Designing a minibinder against MbtK

The target is the lysine N-acyltransferase MbtK from Actinomycetes.

Target sequence: MEFRRTTRADFPLLARWLGTPHVARFWNHETTPEAIERDFGGSVDGTEPSDDFIVEDAGVPVGFIQRSRICDYADEHIELIALADAPQDALTIDYFIGEGAATGRGVGTRMIREFTDLCFADWPAASAIIVPVIAGNPASWKALAAAGYERIAEGHIPPDNPIDDGWHVVYRRDRS

Starting binder sequence: NEEEEREELERQERELKEALTRLSNYIDRLSIELKELIENGASEEDIERTANFLSIVIPFFFKQAEKLIEVIKKL

Structure prediction before any mutation:
């Protein structure tokens, strides 16, 4: 798979994907151009310490994945840090498959596995990647498990979508 | 009802005690790591990163402790 940096030309695609029911269910993100610019523009400009990627399979956009150091967003991750005993050099990732036709074909697992390798190659100092997933999203945490992540904790973290109860499962992959 | 309220408070108490234990252990490890970084002459960036984590975790520990006190008062 290819991981190319997100550009503003991709924002209409992100808005469409974020409005798709299987993505919107968990991300609960506004899809107006203003909201997309507000939340993704900083990564594009290099003013936010988040790396955001369009995921392409054989040149076709299929999804979105982002990474950051947990320490760069420690206030936002304080519950995760406490629950997972997160090393200060740990990364986290967040992702979705935007195209419904690409779901259920192992695309998510391949994406996570290949992106994990890229993260460790790009950050030699990172000892682990730690990912919280709402427990009611088994497609996501099963893809993490299939990609070699291990469940290390469960607990309450404020959810992105208020209809969720906030119970998360936490997955970890150490540097090989 | 009163029984359901008490059961919820007891659940909150257990969760808060577990959280405080994990946070205490985390603070202890960060404190040890910071001391070692200083003693070994680590970079300012490494020292600042560890100190920043402490500056975030310690206030959160106190917030959880305050919540536990309030739960105990209701029991």
């Amino acid at each position: 798979m290819e991981f190319r940096r997100t550009t503003r030309a991709d924002f209409p695609l992100l808005a469409r994907w974020l409005g798709t029911p299987h993505v919107a269910r968990f991300w609960n993100h506004e899809t107006t151009p203003e909201a997309i610019e507000r939340d993704f523009g900083g990564s594009v400009d290099g003013t936010e310490p988040s790396d955001d990627f369009i995921v392409e399979d054989a040149g076709v956009p299929v999804g979105f994945i982002q990474r950051s150091r947990i320490c760069d967003y420690a206030d936002e991750h304080i519950e995760l840090i406490a629950l997972a005993d997160a090393p200060q050099d740990a990364l986290t990732i967040d992702y979705f498959i935007g195209e419904g036709a690409a779901t259920g074909r192992g695309v998510g697992t391949r994406m996570i596995r290949e992106f994990t390798d890229l993260c460790f190659a790009d950050w030699p100092a990172a000892s682990a990647i730690i990912v919280p997933v709402i427990a009611g999203n088994p497609a996501s945490w099963k893809a993490l498990a299939a990609a070699g992540y291990e469940r290390i904790a469960e607990g309450h973290i404020p959810p992105d979508n208020p209809i969720d109860d906030g119970w998360h499962v936490v997955y970890r992959r150490d540097r090989s | 009802n009163e029984e359901e309220e008490r059961e919820e408070l007891e659940r909150q108490e257990r969760e808060l005690k577990e959280a405080l234990t994990r946070l205490s252990n985390y603070i202890d490890r960060l404190s040890i790591e910071l001391k070692e970084l200083i003693e070994n002459g680590a970079s300012e960036e490494d020292i600042e990163r560890t100190a920043n984590f402490l500056s975030i975790v310690i206030p959160f520990f106190f917030k959880q402790a305050e919540k536990l006190i309030e739960v105990i008062k209701k029991l």

Nothing here is measured: every structure and every outcome is a computed prediction.

1. What does Y26->S do in the binder's first helix? Prediction: the calculation is indifferent, and the parent sequence stays. Y26 lies against target I81, D85 and A86 and hydrogen-bonds to the A86 backbone, whereas serine only bonds to D85. Binder E33 loses its bond to target Q88, but binder R22 settles against A82 and L83, and R29 bonds to the A86 backbone. These neighbors may compensate for the missing ring.

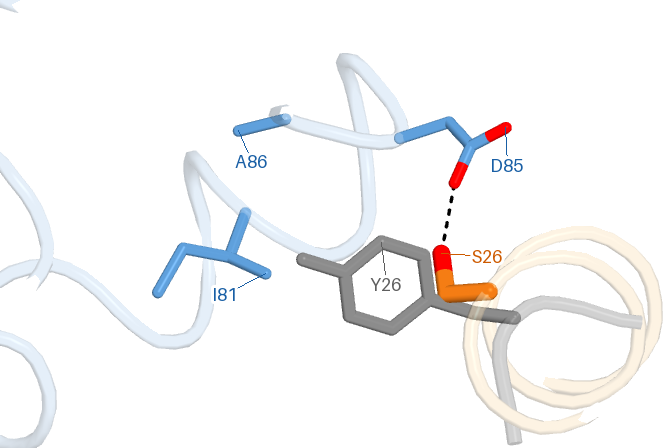
Y26->S beside target I81, D85 and A86, with the old side chain gray, the new one orange and target residues blue. These views use one predicted model apiece and draw its polar contacts as dashes; the text follows the consensus of the predictions, so the two can differ.

2. How does T50->D + F60->L fare in the second helix? Prediction: the pair is disfavored by the calculation. In the parent sequence, T50 hydrogen-bonds to target Q88 and F60 rests against I78 and E79. The variant cannot be placed reliably on the target, and neither swap can be singled out.

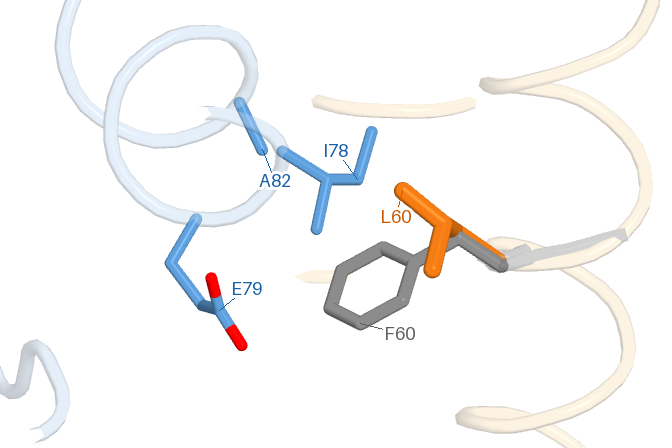
F60->L, overlaid on the earlier pose, near target I78, E79 and A82.

3. What about R29->F + F53->H, one swap in each helix? Prediction: the variant comes out about level and is not kept. Position 29 trades a salt bridge with target D85 for contact with Q88. F53 touches target C71, A74, I81 and Q88, while histidine bonds to the C71 backbone and meets D72 and A74. The binder shifts, its A19 and R22 engaging target A82 as its Y26 and E33 release A86 and Q88. Gains and losses seem to cancel.

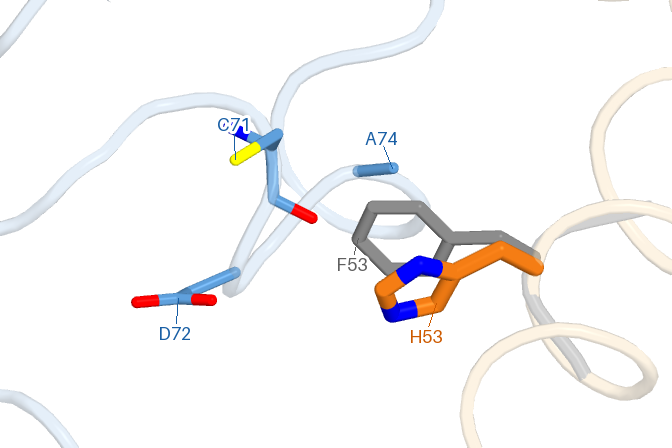
F53->H near target C71, D72 and A74, with the old binder overlaid on the new pose.

4. What follows from R29->M + R49->M? Prediction: the calculation disfavors it. R29 can no longer pair with target D85, and R49, which touches C71 close to the like-charged R69, also turns neutral. No dependable binding mode emerges, and the swaps' separate effects are unknown.

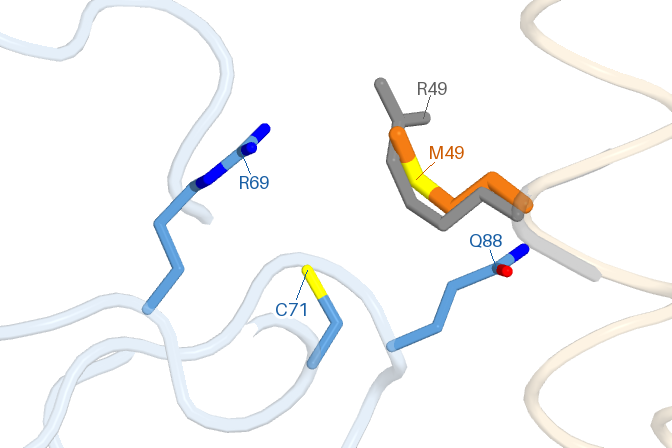
R49->M, overlaid on the earlier pose, near target R69, C71 and Q88.

5. How does the first helix respond to R22->Y + Y26->D? Prediction: this variant is disfavored, and its placement is uncertain. R22 only grazes target A82 and L83, while Y26 covers I81, D85 and A86. An aspartate could repel target D85, although the tyrosine at 22 could also be responsible.

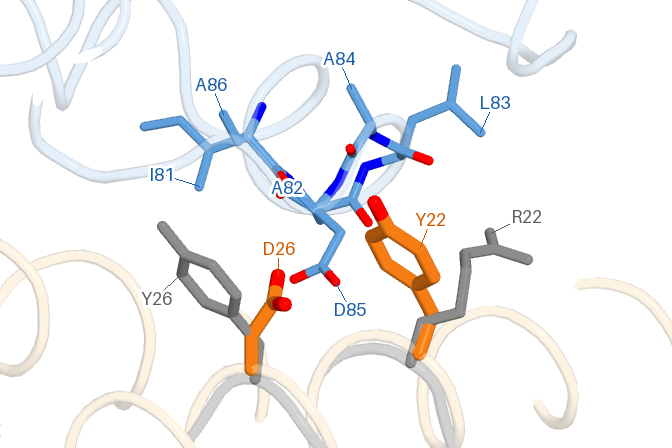
R22->Y + Y26->D, overlaid on the earlier pose, along target I81 to A86.

6. What is the effect of E45->D + F60->M? Prediction: the calculation favors the parent sequence. E45 has only a marginal contact with target R69, and F60 sits against I78 and E79. The variant keeps the acidic charge and loses the ring, but its position is too uncertain to read new contacts from.

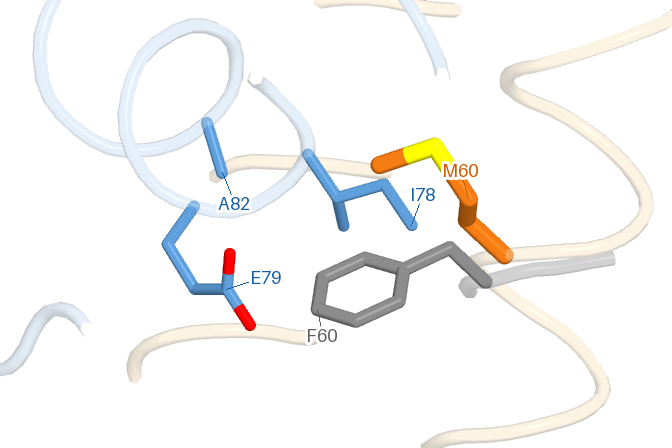
F60->M near target I78, E79 and A82.

7. What does R49->Y do by itself? Prediction: it is disfavored by the calculation, which finds no convincing placement. Tyrosine removes the positive charge near target R69, so that alone is evidently not enough. A bulky ring may fit poorly where arginine meets C71.

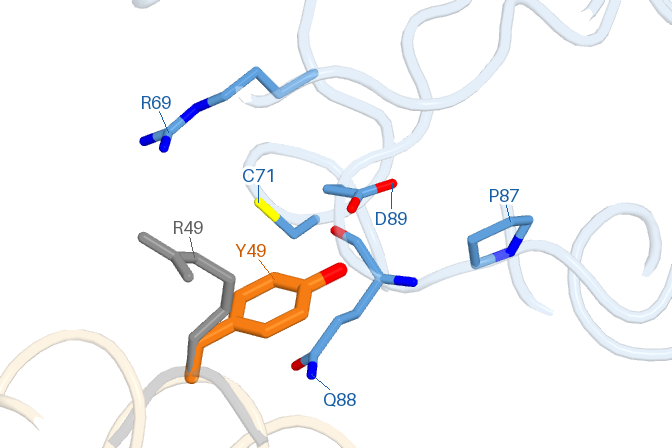
R49->Y, overlaid on the earlier pose, near target R69, C71 and Q88.

8. What happens with I56->M in the second helix? Prediction: the swap is disfavored, leaving the binding mode unresolved. I56 leans on the small target residue A74. Methionine is also hydrophobic, but longer and more flexible, so the compact, branched shape of isoleucine may matter.

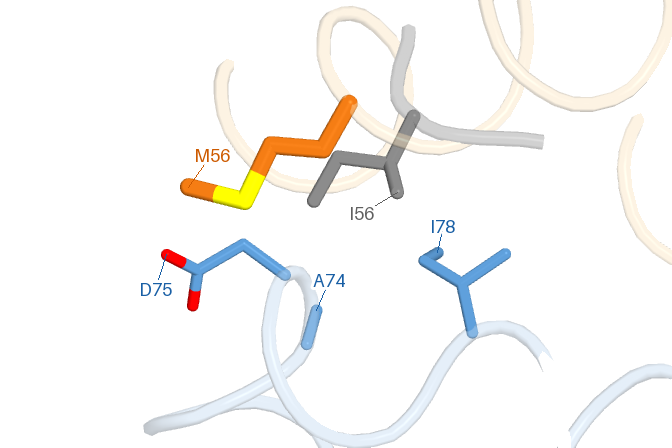
I56->M near target A74, D75 and I78.

9. And F60->M on its own? Prediction: the calculation disfavors it, again without a reliable placement. This swap could therefore account for the result of variant 6. A flat ring probably covers target I78 and the stem of E79 better than a flexible chain does.

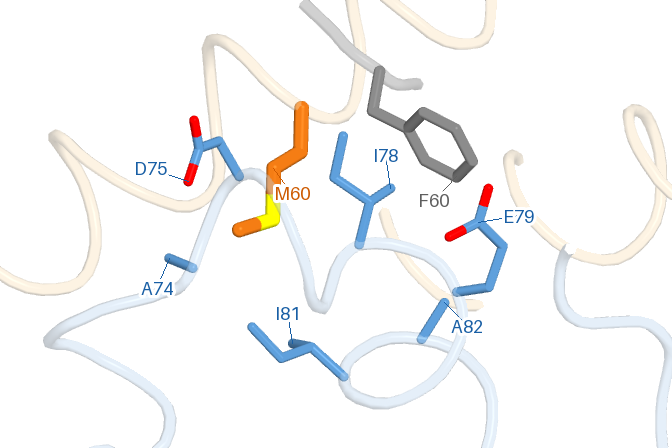
F60->M near target I78, E79, A82 and their neighbors.

10. What comes of Y26->Q + E33->K in the first helix? Prediction: the pair is strongly favored by the calculation and becomes the parent sequence. Where tyrosine bonds to the backbone of target A86, glutamine bonds to those of both I81 and A86, still touching D85. K33 keeps the bond to Q88 that E33 makes. Binder R22 gains a bond to the target's A82 backbone, and F60 reaches A82 too. Glutamine's amide suits exposed backbone, and lysine may suit this acidic region, but the credit cannot be divided.

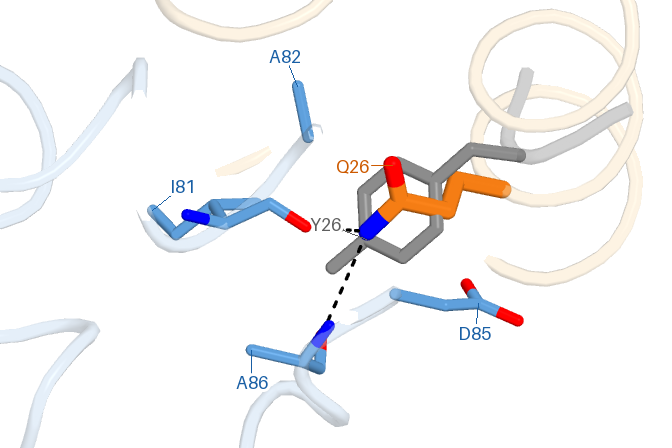
Y26->Q near target I81, A82, D85 and A86.

11. How does R49->E fare in this new parent sequence? Prediction: it is favored by the calculation and carried forward. Arginine lies against target C71 and the like-charged R69. Glutamate retains C71 and forms a salt bridge with R69, which apparently outweighs its closeness to the acidic D72. Tyrosine and methionine, tried in the earlier parent sequence, cannot supply this opposite charge.

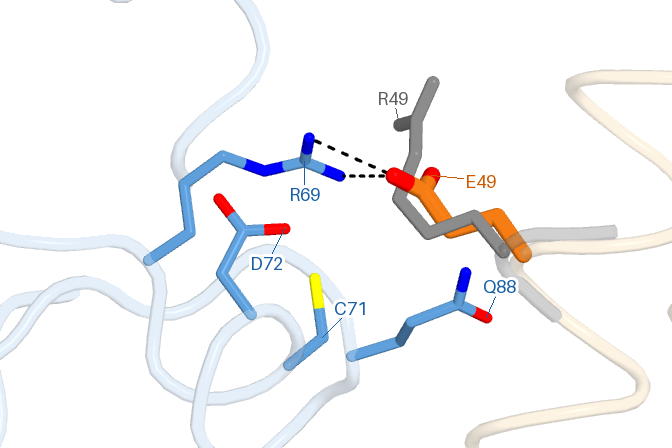
R49->E near target R69, C71, D72 and Q88.

12. What does F60->Y do? Prediction: the calculation has no real preference, so F60 stays. Both rings lie against target I78, E79 and A82. Alongside the methionine result, this suggests that the ring matters and an added hydroxyl contributes little.

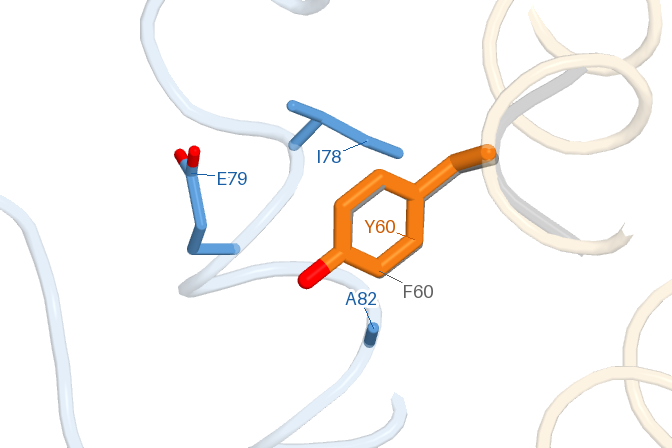
F60->Y near target I78, E79 and A82.

13. What about F61->Y, one position along? Prediction: the swap is about neutral and is not adopted. Neither side chain makes lasting contact with the target. Binder Q26 shows its bond to the target's A86 backbone again, a link that comes and goes between models.

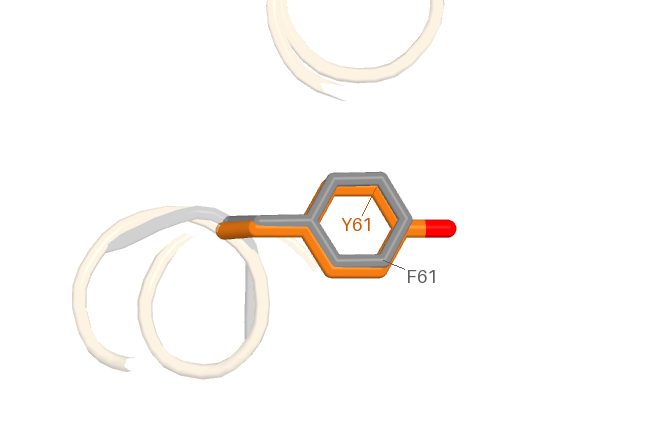
F61->Y, with no target residue close enough to draw.

14. How does the second helix take F53->Y? Prediction: the result is much the same, and F53 remains. Tyrosine keeps target C71, A74, I81 and Q88, adds P87 and bonds to the A86 backbone. Binder Q26 also bonds to A86 but lets go of I81 and D85, which may offset the gain.

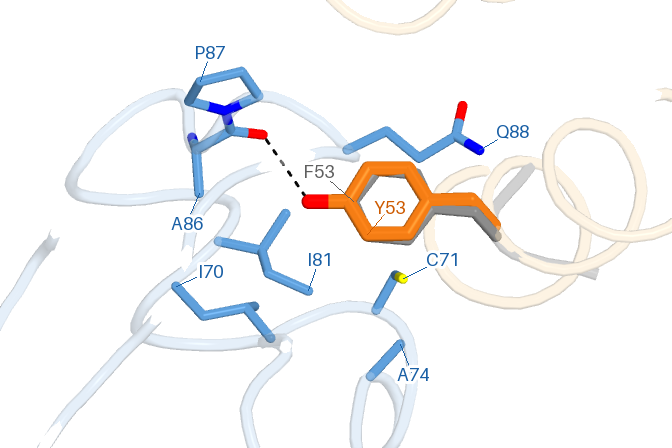
F53->Y amid target C71, A74, I81, A86, P87 and Q88.

15. What is the outcome of E5->I + F61->Y? Prediction: the calculation treats it as roughly equal to the parent sequence, which stands. Neither position holds a steady target contact before or after, so little change is unsurprising.

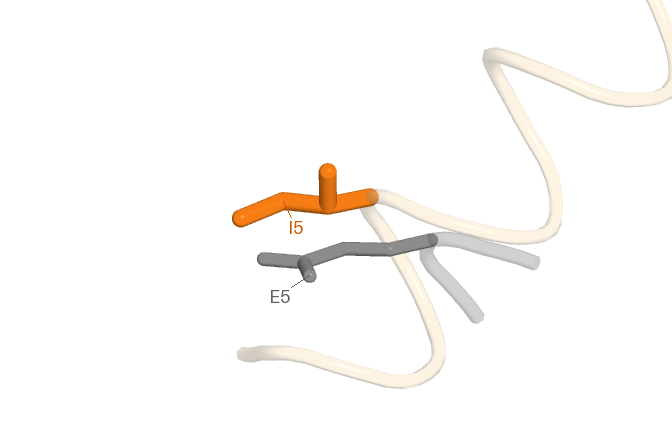
E5->I, with no target residue close enough to draw.

16. What does V57->I do in the second helix? Prediction: it is neither favored nor disfavored, and valine stays. V57 now only brushes target I78 and I81. The larger isoleucine rests against I81, and binder E49 adds a bond to Q88, yet the extra contact brings no clear advantage.

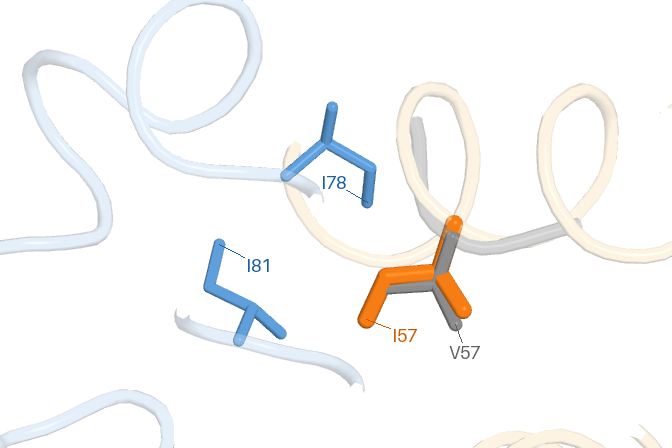
V57->I near target I78 and I81.

17. What happens with R22->L in the first helix? Prediction: it is strongly disfavored by the calculation. Leucine's side chain cannot replace arginine's hydrogen bond to the backbone of target A82. The binder adopts a different pose, with L22 against target A9, suggesting that R22 helps fix its position.

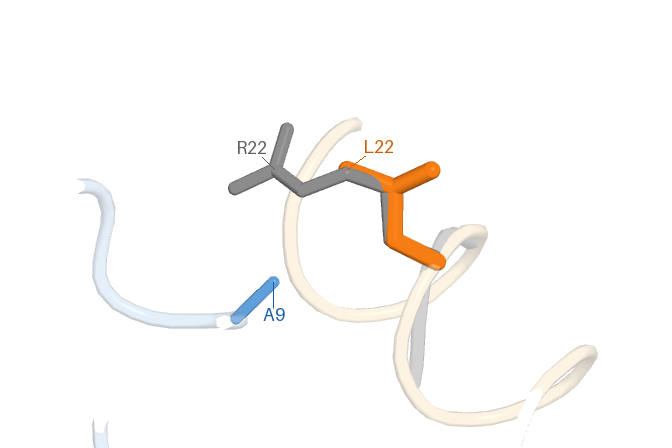
R22->L near target A9, with the old binder overlaid on the new pose.

The best design is variant 11, carrying Y26->Q + E33->K + R49->E. It is strongly favored over the start, and its interface is modelled with confidence.

Final binder sequence: NEEEEREELERQERELKEALTRLSNQIDRLSIKLKELIENGASEEDIEETANFLSIVIPFFFKQAEKLIEVIKKL

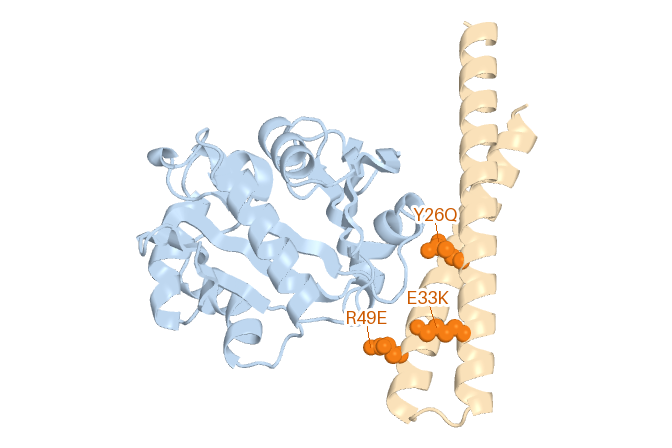
The final complex, with the target pale blue, the binder pale orange and changed side chains as orange spheres.

The predictions favor a binder that covers the target's helical surface from C71 to A82 with hydrophobic side chains. Binder F53 spans C71, A74, I81 and Q88, I56 meets A74, D75 and I78, and F60 covers I78, E79 and A82, with L23 also against A82. Phenylalanine and tyrosine serve about equally at 53 and 60.

Around that patch, the predictions favor well-matched polar groups. Binder R22 and Q26 bond to the target backbone at A82 and I81, K33 and T50 bond to Q88, and an acidic residue at 49 pairs with R69. R29 pairs with target D85, although variant 3 holds level without it. The support for Q26 and K33 applies to them as a pair.

For predicted binding, avoid methionine at 56 or 60, tyrosine at 49 and leucine at 22. The swaps tried at 5 and 61, away from the interface, make little difference.